The target is a bacterial phosphoesterase.

Target sequence: MKKLAVISDIHDNLANLDKALQYILKKTEVNYLIFTGDGQSFEVWQKIDQLPFPTFGAIGNADVTLVDRLKDLKNIKIFDPLGKIEIANRKIIFNHYPDIVKQALNSTEKKYDLALHGHTHQPWEEYYQGTRILNPGNIANLLYSPSFALIDLDDMKSKLIFLNEI

Starting binder: MAKKRKVRIILFDAEKGKELERVDVPEDHLDRVMAFLKTNFPQYANGKPMVSDSDDEDEPSKRIQLALTSSEVEKFIEFAEELKKQ

Structure prediction before any mutation:
């Protein structure tokens, strides 16, 4: 089974990040993680970099001053301006910003299985140009209760996990 | 003896970022909830909140978090009460 975790908008909330990662590592069979940005601190990015499976990241508005330091991370593959990956035969694009994701979908004839973003902190789903766009919510507990998403790459079904309920 | 499954809708104050109220509706009304959001609240015209599923047999089986103004919360609760009468 191939499972993807999607996290976003951590904003240096290390306690909530630890809670999310412990659940992912101990209660799920996740094989991949996508982080759609706004770690805000280098320590957040370091914790994600230490995960024992392939990890991919996007730069958020709160990460701009960290970009040079993030080049030293060893596991996470960081994409800017647009993440494009293929995992478990699924084509996925991602960026921190919803507008950038939509612009990428407007400018391509290629079909993607999933598009991901963050920034708004809201757990969100829509279909745009035949592609599902998804926001996992925020880990930070800003504006909305903290959450992240789990996606089964075999059938593309998603779960939203609220941190307050785990 | 299967139990009827419910969707829990967590109503969040859009300005204060805190939970105001929870409303449970039957799961088979979820599509109507989504249609109501799309029709009545501009922020949902082009998308929808993600649904949190539970693998447990406990109710509720699904959860949705909505960020609404106070007047939108009142309107949603009136809708939810009308759903229960049907």
């Amino acid at each position: 089974m191939k499972k993807l975790a999607v996290i976003s908008d951590i904003h240096d909330n290390l306690a909530n990040l630890d809670k999310a990662l412990q659940y992912i590592l101990k209660k799920t069979e996740v094989n991949y993680l996508i982080f759609t940005g706004d770690g805000q601190s280098f320590e957040v990015w370091q914790k994600i970099d230490q995960l024992p499976f392939p990890t991919f990241g996007a730069i958020g508005n709160a990460d701009v001053t960290l970009v040079d330091r993030l080049k030293d991370l060893k596991n996470i593959k960081i994409f800017d301006p647009l993440g494009k990956i293929e995992i478990a035969n699924r084509k996925i694009i991602f960026n921190h910003y919803p507008d950038i994701v939509k612009q990428a979908l407007n400018s391509t004839e290629k079909k993607y299985d999933l598009a991901l973003h963050g920034h708004t902190h809201q757990p969100w789903e829509e279909y745009y140009q035949g592609t599902r766009i998804l926001n996992p919510g925020n880990i930070a507990n800003l504006l909305y209760s903290p959450s992240f998403a789990l996606i089964d790459l075999d059938d593309m079904k998603s779960k939203l996990i609220f941190l307050n309920e785990i | 003896m299967a139990k009827k499954r419910k969707v829990r809708i967590i109503l969040f104050d859009a300005e204060k970022g805190k939970e105001l109220e929870r409303v449970d509706v039957p799961e088979d009304h979820l599509d109507r909830v989504m249609a109501f959001l799309k029709t009545n609240f501009p922020q949902y015209a082009n998308g929808k909140p993600m649904v949190s599923d539970s693998d447990d047999e406990d109710e509720p089986s699904k959860r949705i978090q909505l960020a609404l103004t106070s007047s939108e919360v009142e309107k949603f609760i009136e809708f939810a009460e009308e759903l229960k009468k049907q």

Every structure and binding outcome here comes from computation, with no experimental measurement behind it.

## Variant 1: M50W

Would M50W make the binder better?

Prediction: Probably not; it looks worse. In the parent, the best design so far, the binder's loop residue Met50 nestles among target Pro123, Trp124, Glu125, Leu134 and Leu160. A rigid indole may fit this largely hydrophobic patch less easily than flexible methionine, but the variant cannot be placed reliably enough to tell.

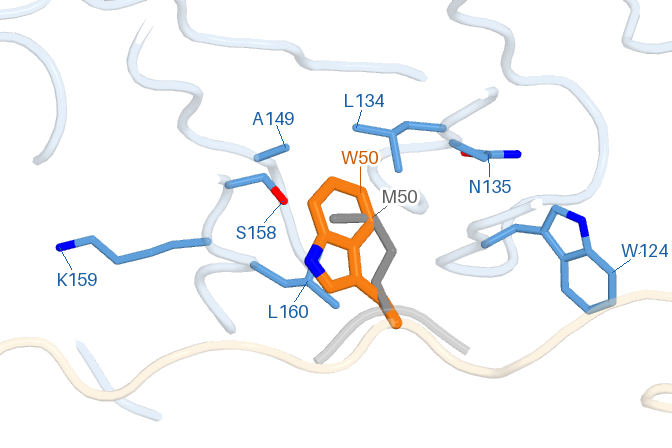
M50W near target Trp124, Leu134 and Leu160, with the old side chain gray, the new one orange and the target blue. Only one of the repeated predictions is pictured each time, with dashes for its possible hydrogen bonds; the text counts only contacts that most of the models share.

## Variant 2: P49K and V51W

For binding, is P49K with V51W an upgrade or a downgrade?

Prediction: A downgrade. In the same binder loop, Pro49 only brushes target Pro123 and Trp124, and Val51 grazes Leu160. The variant's binding arrangement is uncertain. Losing proline's rigidity or adding tryptophan's bulk might disturb the loop.

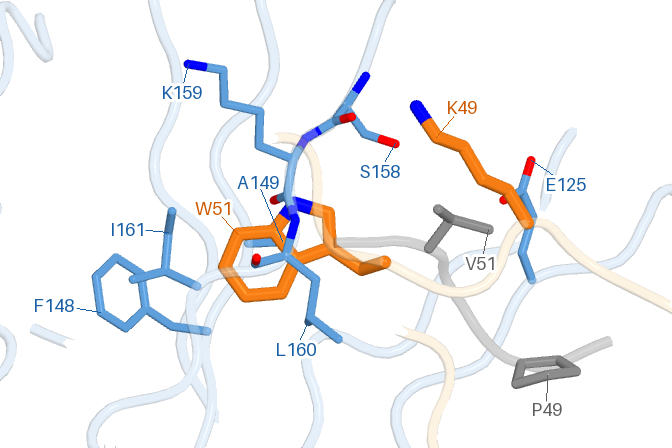
P49K and V51W laid onto the parent's pose, near target Glu125, Phe148 and Leu160.

## Variant 3: S52M and A67M

What do S52M and A67M do to the strength of the complex?

Prediction: They weaken it. Binder Ser52 hydrogen-bonds to the backbone of target Leu160 and rests against Leu160 and Phe162, while Ala67, on the binder's third strand, meets target Tyr144. Two longer side chains may crowd these sites, though no trustworthy pose emerges to show it.

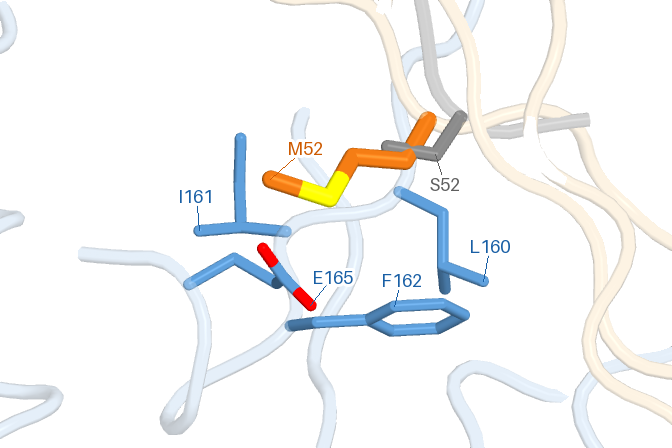
S52M beside target Leu160, Phe162 and Glu165.

## Variant 4: K48R and A67G

Are K48R and A67G a help, a hindrance, or neither for binding?

Prediction: A help. Binder Arg48 keeps lysine's packing and backbone hydrogen bond with target Glu125 and adds a salt bridge, a pairing well suited to its guanidinium group. Gly67 largely withdraws from target Tyr144, and binder Met50 gains a backbone hydrogen bond to target Pro123. The salt bridge is a plausible cause, but neither change is tested alone. Both are carried forward.

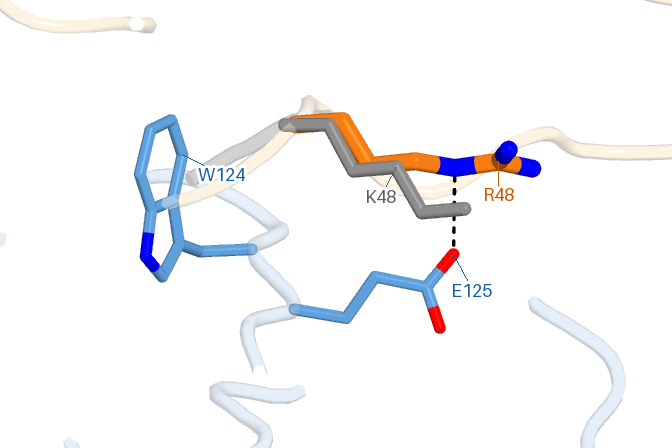
K48R beside target Trp124 and Glu125.

## Variant 5: D53E and Q65E

Would D53E with Q65E improve the binder?

Prediction: Probably, yes, and by a lot. On the binder's third strand, Glu65 keeps glutamine's hydrogen bond to the backbone of target Ser145 and adds one to its hydroxyl. It still lies against Ser145 and Phe162 but leaves Tyr144. Binder Arg63 gains hydrogen bonds to target Ser145 and Asn164 while losing its packing on Glu165.

In the binder's loop, Asp53 grazes target Leu160, whereas Glu53 makes no lasting contact. This suggests that the gain lies in the polar network around target Ser145, where a carboxylate makes a good acceptor, though the changes cannot be separated. Both join the parent.

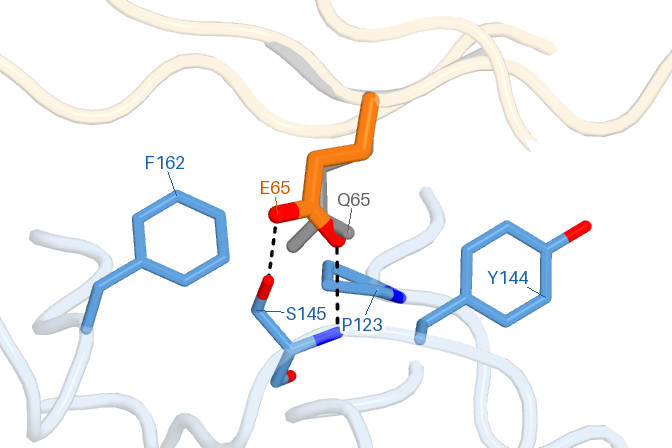
Q65E among target Pro123, Tyr144, Ser145 and Phe162.

## Variant 6: V51F

Is V51F an upgrade or a downgrade for binding?

Prediction: A downgrade. Like valine, binder Phe51 only skims target Leu160. Binder Ser52 trades its hydrogen bond with the Leu160 backbone for one with Glu165, and binder Phe12 and Arg48 stop packing on target Tyr144 and Glu125, respectively. The ring seems to unsettle other contacts while offering little itself.

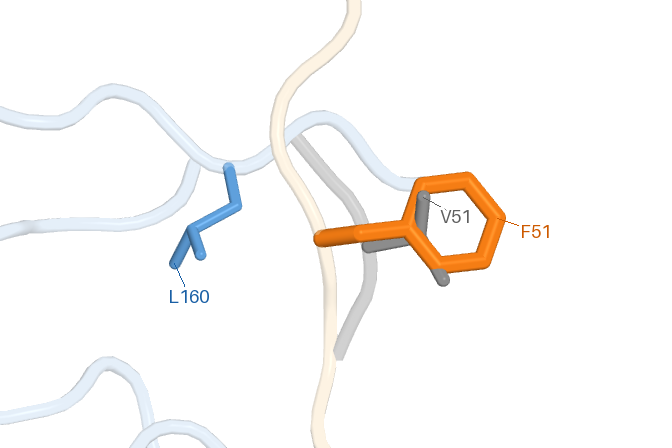
V51F next to target Leu160.

## Variant 7: M50W and S52G

What do M50W and S52G do to the complex?

Prediction: They weaken it. Binder Trp50 reaches target Asn135, Ala149 and Ser158 but loses methionine's contact with Glu125. Gly52 gives up serine's hydrogen bond and most of its contact with target Leu160 and Phe162, and binder Arg63 lets go of target Asn164. This pair alone cannot tell us which change is costly.

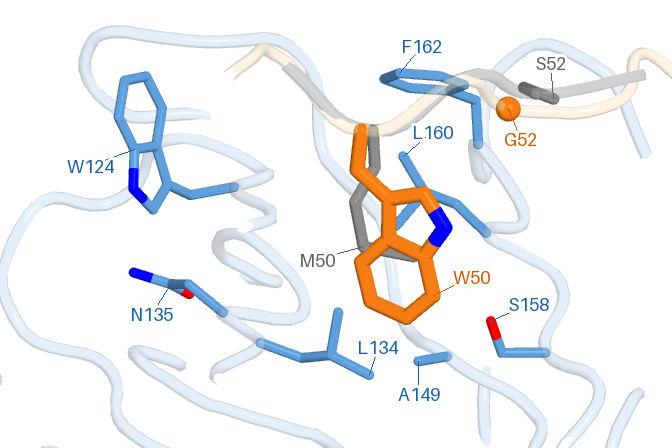
M50W and S52G near target Trp124, Leu134, Leu160 and Phe162.

## Variant 8: R48K and R63K

What is the verdict on R48K with R63K: help, hindrance, or neither?

Prediction: A hindrance. Binder Lys48 loses the salt bridge to target Glu125. Lys63 keeps arginine's salt bridge to target Glu165 and its packing on Phe162, but not the hydrogen bonds to Ser145 and Asn164. Both charges are preserved, so arginine's reach and spread of donors probably matter at one or both sites.

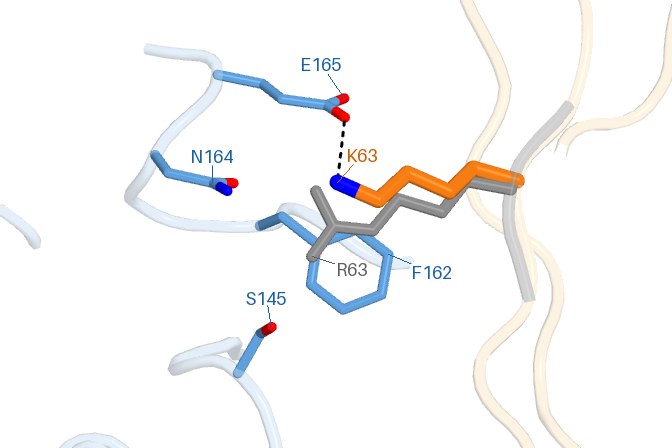
R63K near target Ser145, Phe162, Asn164 and Glu165.

## Variant 9: S52G

Would S52G alone make the binder better?

Prediction: Probably not; it looks unchanged. Binder Gly52 again drops the hydrogen bond to target Leu160 and most of the packing, and binder Arg63 again releases target Asn164. These contacts appear dispensable, which points to Trp50 as the problem in variant 7. The parent keeps Ser52.

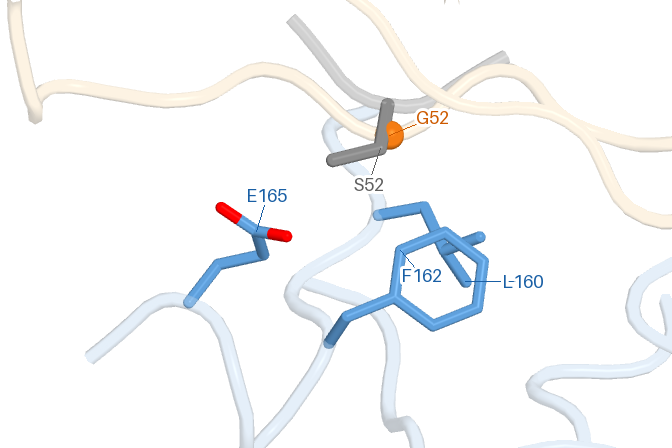
S52G near target Leu160, Phe162 and Glu165.

## Variant 10: R48K and R63S

For binding, is R48K with R63S an upgrade or a downgrade?

Prediction: A large downgrade. Binder Lys48 again lacks its salt bridge. Ser63 touches target Phe162 and hydrogen-bonds to Glu165, but loses the charge pairing and the bonds to Ser145 and Asn164. Binder Met50 loses its backbone bond to target Pro123, and new contacts from binder Phe12, Val51 and Ser52 do not compensate. Since variant 8 also carries Lys48, the steeper fall suggests that position 63 needs a long, positive side chain.

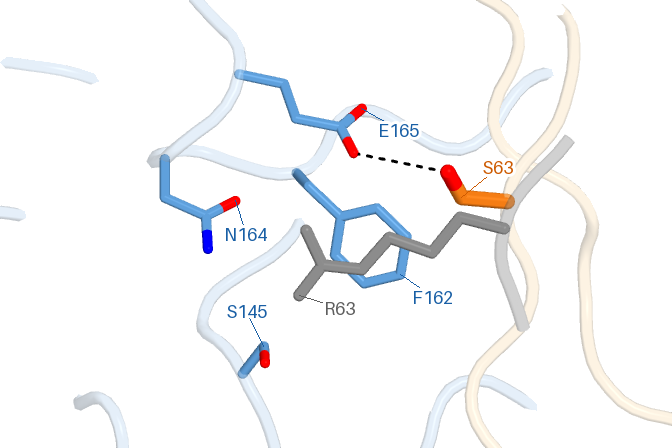
R63S near target Ser145, Phe162, Asn164 and Glu165.

## Variant 11: R48K and R63Y

What do R48K and R63Y do to the strength of the complex?

Prediction: They weaken it greatly. Binder Tyr63 retains only the packing on target Phe162. Lys48's salt bridge and Met50's backbone bond are again missing, although binder Phe12 picks up target Leu143. Aromatic bulk appears to be no substitute for a positive charge facing target Glu165.

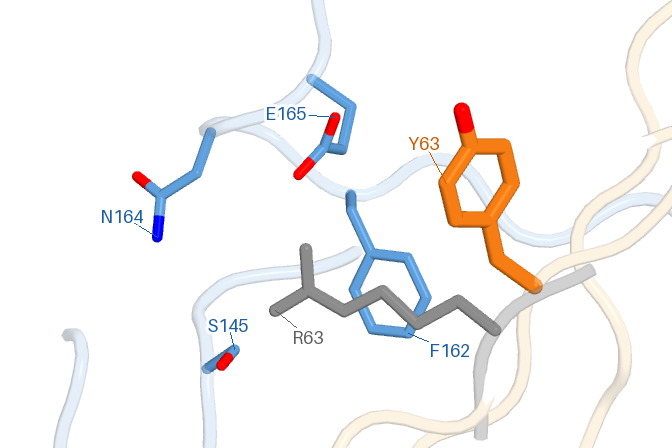
R63Y near target Ser145, Phe162, Asn164 and Glu165.

## Variant 12: M50W

On the present parent, is M50W alone a help, a hindrance, or neither?

Prediction: A hindrance. Binder Trp50 keeps the backbone bond to target Pro123 and again exchanges Glu125 for Asn135, Ala149 and Ser158. Binder Glu65 gains a backbone hydrogen bond to target Gln122, while Ser52 loses its bond to Leu160. Tryptophan fares poorly in each setting despite its wider reach here, so fit probably matters more than size.

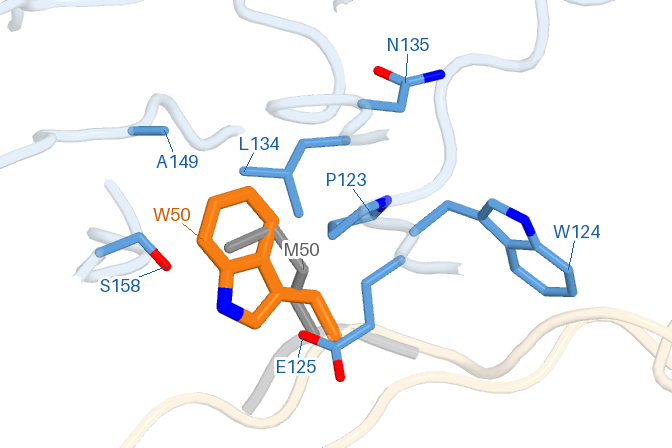
M50W among target Pro123, Trp124, Glu125, Leu134 and Asn135.

## Variant 13: Y44T and E65D

Would Y44T with E65D make a better binder?

Prediction: Probably not; it looks far worse. In the binder's loop, Thr44 still touches target Trp124 but loses tyrosine's hydrogen bond to Gln122, while binder Pro49 settles against Trp124. Asp65 keeps contact with target Phe162 and the Ser145 hydroxyl, but no longer packs on Ser145 or bonds to its backbone. Both new side chains may be too short, and either could account for the loss.

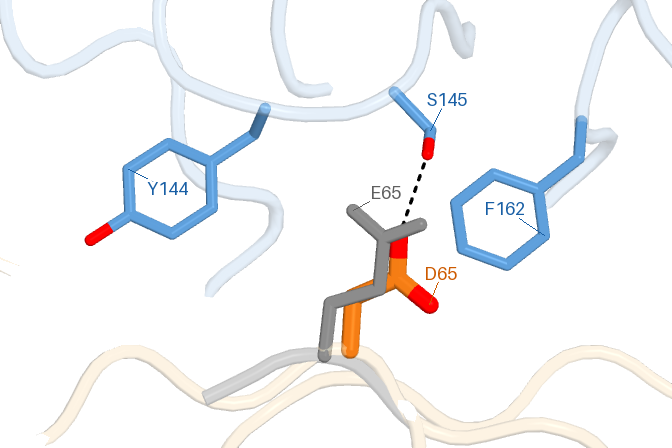
E65D near target Tyr144, Ser145 and Phe162.

## Variant 14: E57P

Is E57P an upgrade or a downgrade for binding?

Prediction: Neither; a sideways move. This binder loop position has no persistent target contact as glutamate or proline, which probably explains its tolerance. Binder Arg63 regains packing on target Glu165 without evident benefit, and the parent stays as it is.

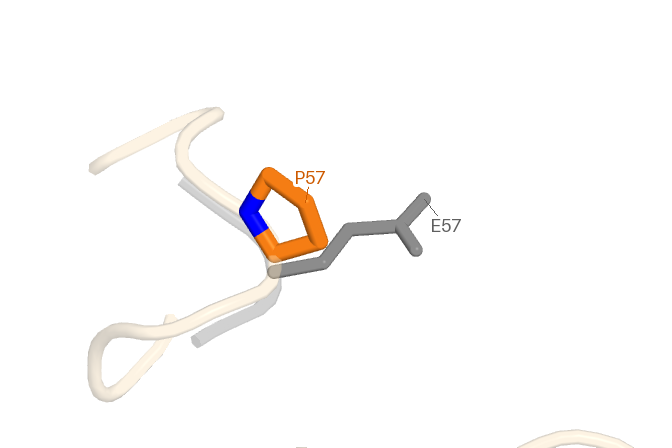
E57P, with no target residue close enough to be drawn.

## Variant 15: N46G

What does N46G do to the strength of the complex?

Prediction: Nothing notable. Binder Asn46, in a loop, only grazes target Glu126, and glycine does the same. The amide seems to contribute little, and the change is not kept.

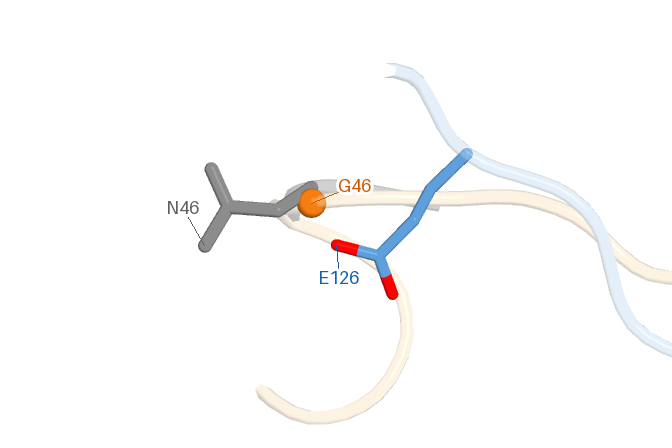
N46G near target Glu126.

## Variant 16: E65P

Does E65P help binding, hinder it, or neither?

Prediction: It hinders it severely. Binder Pro65 lies against target Pro123, Leu160 and Phe162 but loses glutamate's hydrogen bonds to Ser145. Binder Arg63 also loses its bonds to target Ser145 and Asn164, despite added packing by it and binder Phe12. Packing apparently cannot replace this polar network, and proline may also distort the strand.

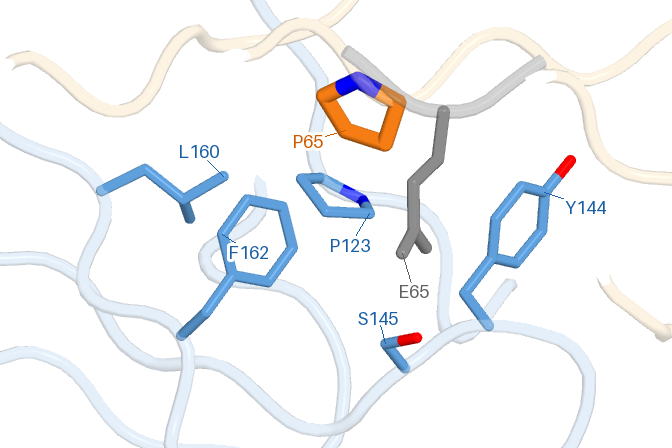
E65P among target Pro123, Ser145, Leu160 and Phe162.

## Variant 17: E59L

Would E59L make the binder better?

Prediction: Probably, yes. Glu59, in a binder loop, has no stable target contact, whereas Leu59 rests against target Glu165. Binder Arg63 also packs on Glu165, and Ser52 loses its seemingly dispensable bond to target Leu160. Leucine may help both by covering the nonpolar stem of Glu165 and by removing a nearby like charge. The change is kept.

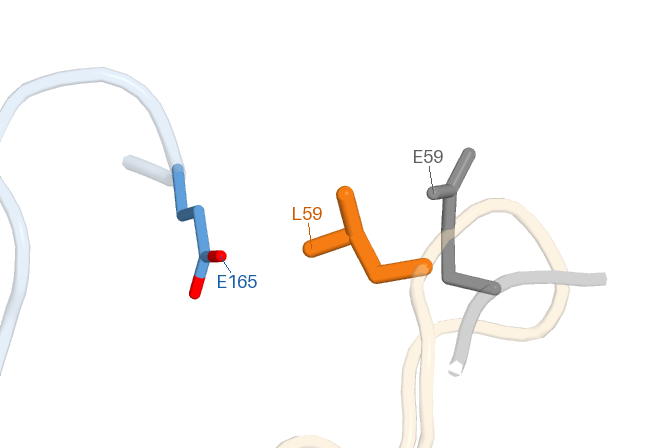
E59L beside target Glu165.

## What this target wants

Variant 17 is the best design overall, combining K48R, D53E, E59L, Q65E and A67G. It is predicted to bind far better than the start, with a confidently modelled interface.

Final binder: MAKKRKVRIILFDAEKGKELERVDVPEDHLDRVMAFLKTNFPQYANGRPMVSESDDEDLPSKRIELGLTSSEVEKFIEFAEELKKQ

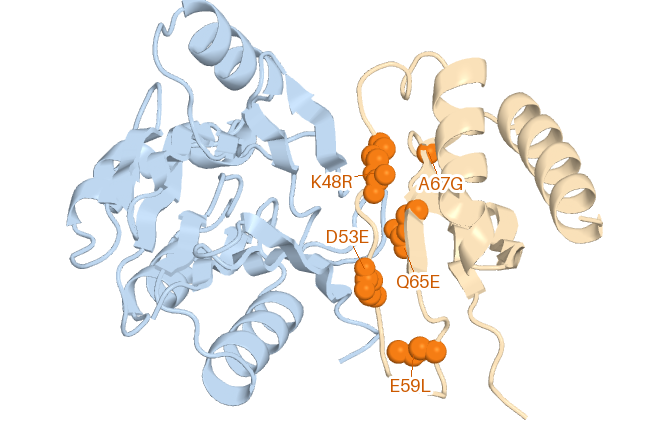
The final complex, with the target pale blue, the binder pale orange and the side chains that differ from the start as orange spheres.

The predictions favor a flexible hydrophobic side chain, Met50, on the target patch formed by Pro123, Trp124, Leu134 and Leu160. Beside it, binder Arg48 pairs with target Glu125, and binder Tyr44 meets target Gln122 and Trp124, though neither is tested in isolation. Binder Phe12, never varied, rests on target Tyr144.

Around target Ser145, Phe162, Asn164 and Glu165, they favor long polar side chains: Glu65 to accept hydrogen bonds, and Arg63 to donate them and supply a positive charge. Nonpolar Leu59 is preferred to glutamate next to target Glu165.

Glycine at binder position 46 or 52 and proline at 57 make little predicted difference. The predictions argue against tryptophan at 50, aromatic bulk at 51, an uncharged residue at 63, and changes at 65 that loosen its hold on target Ser145.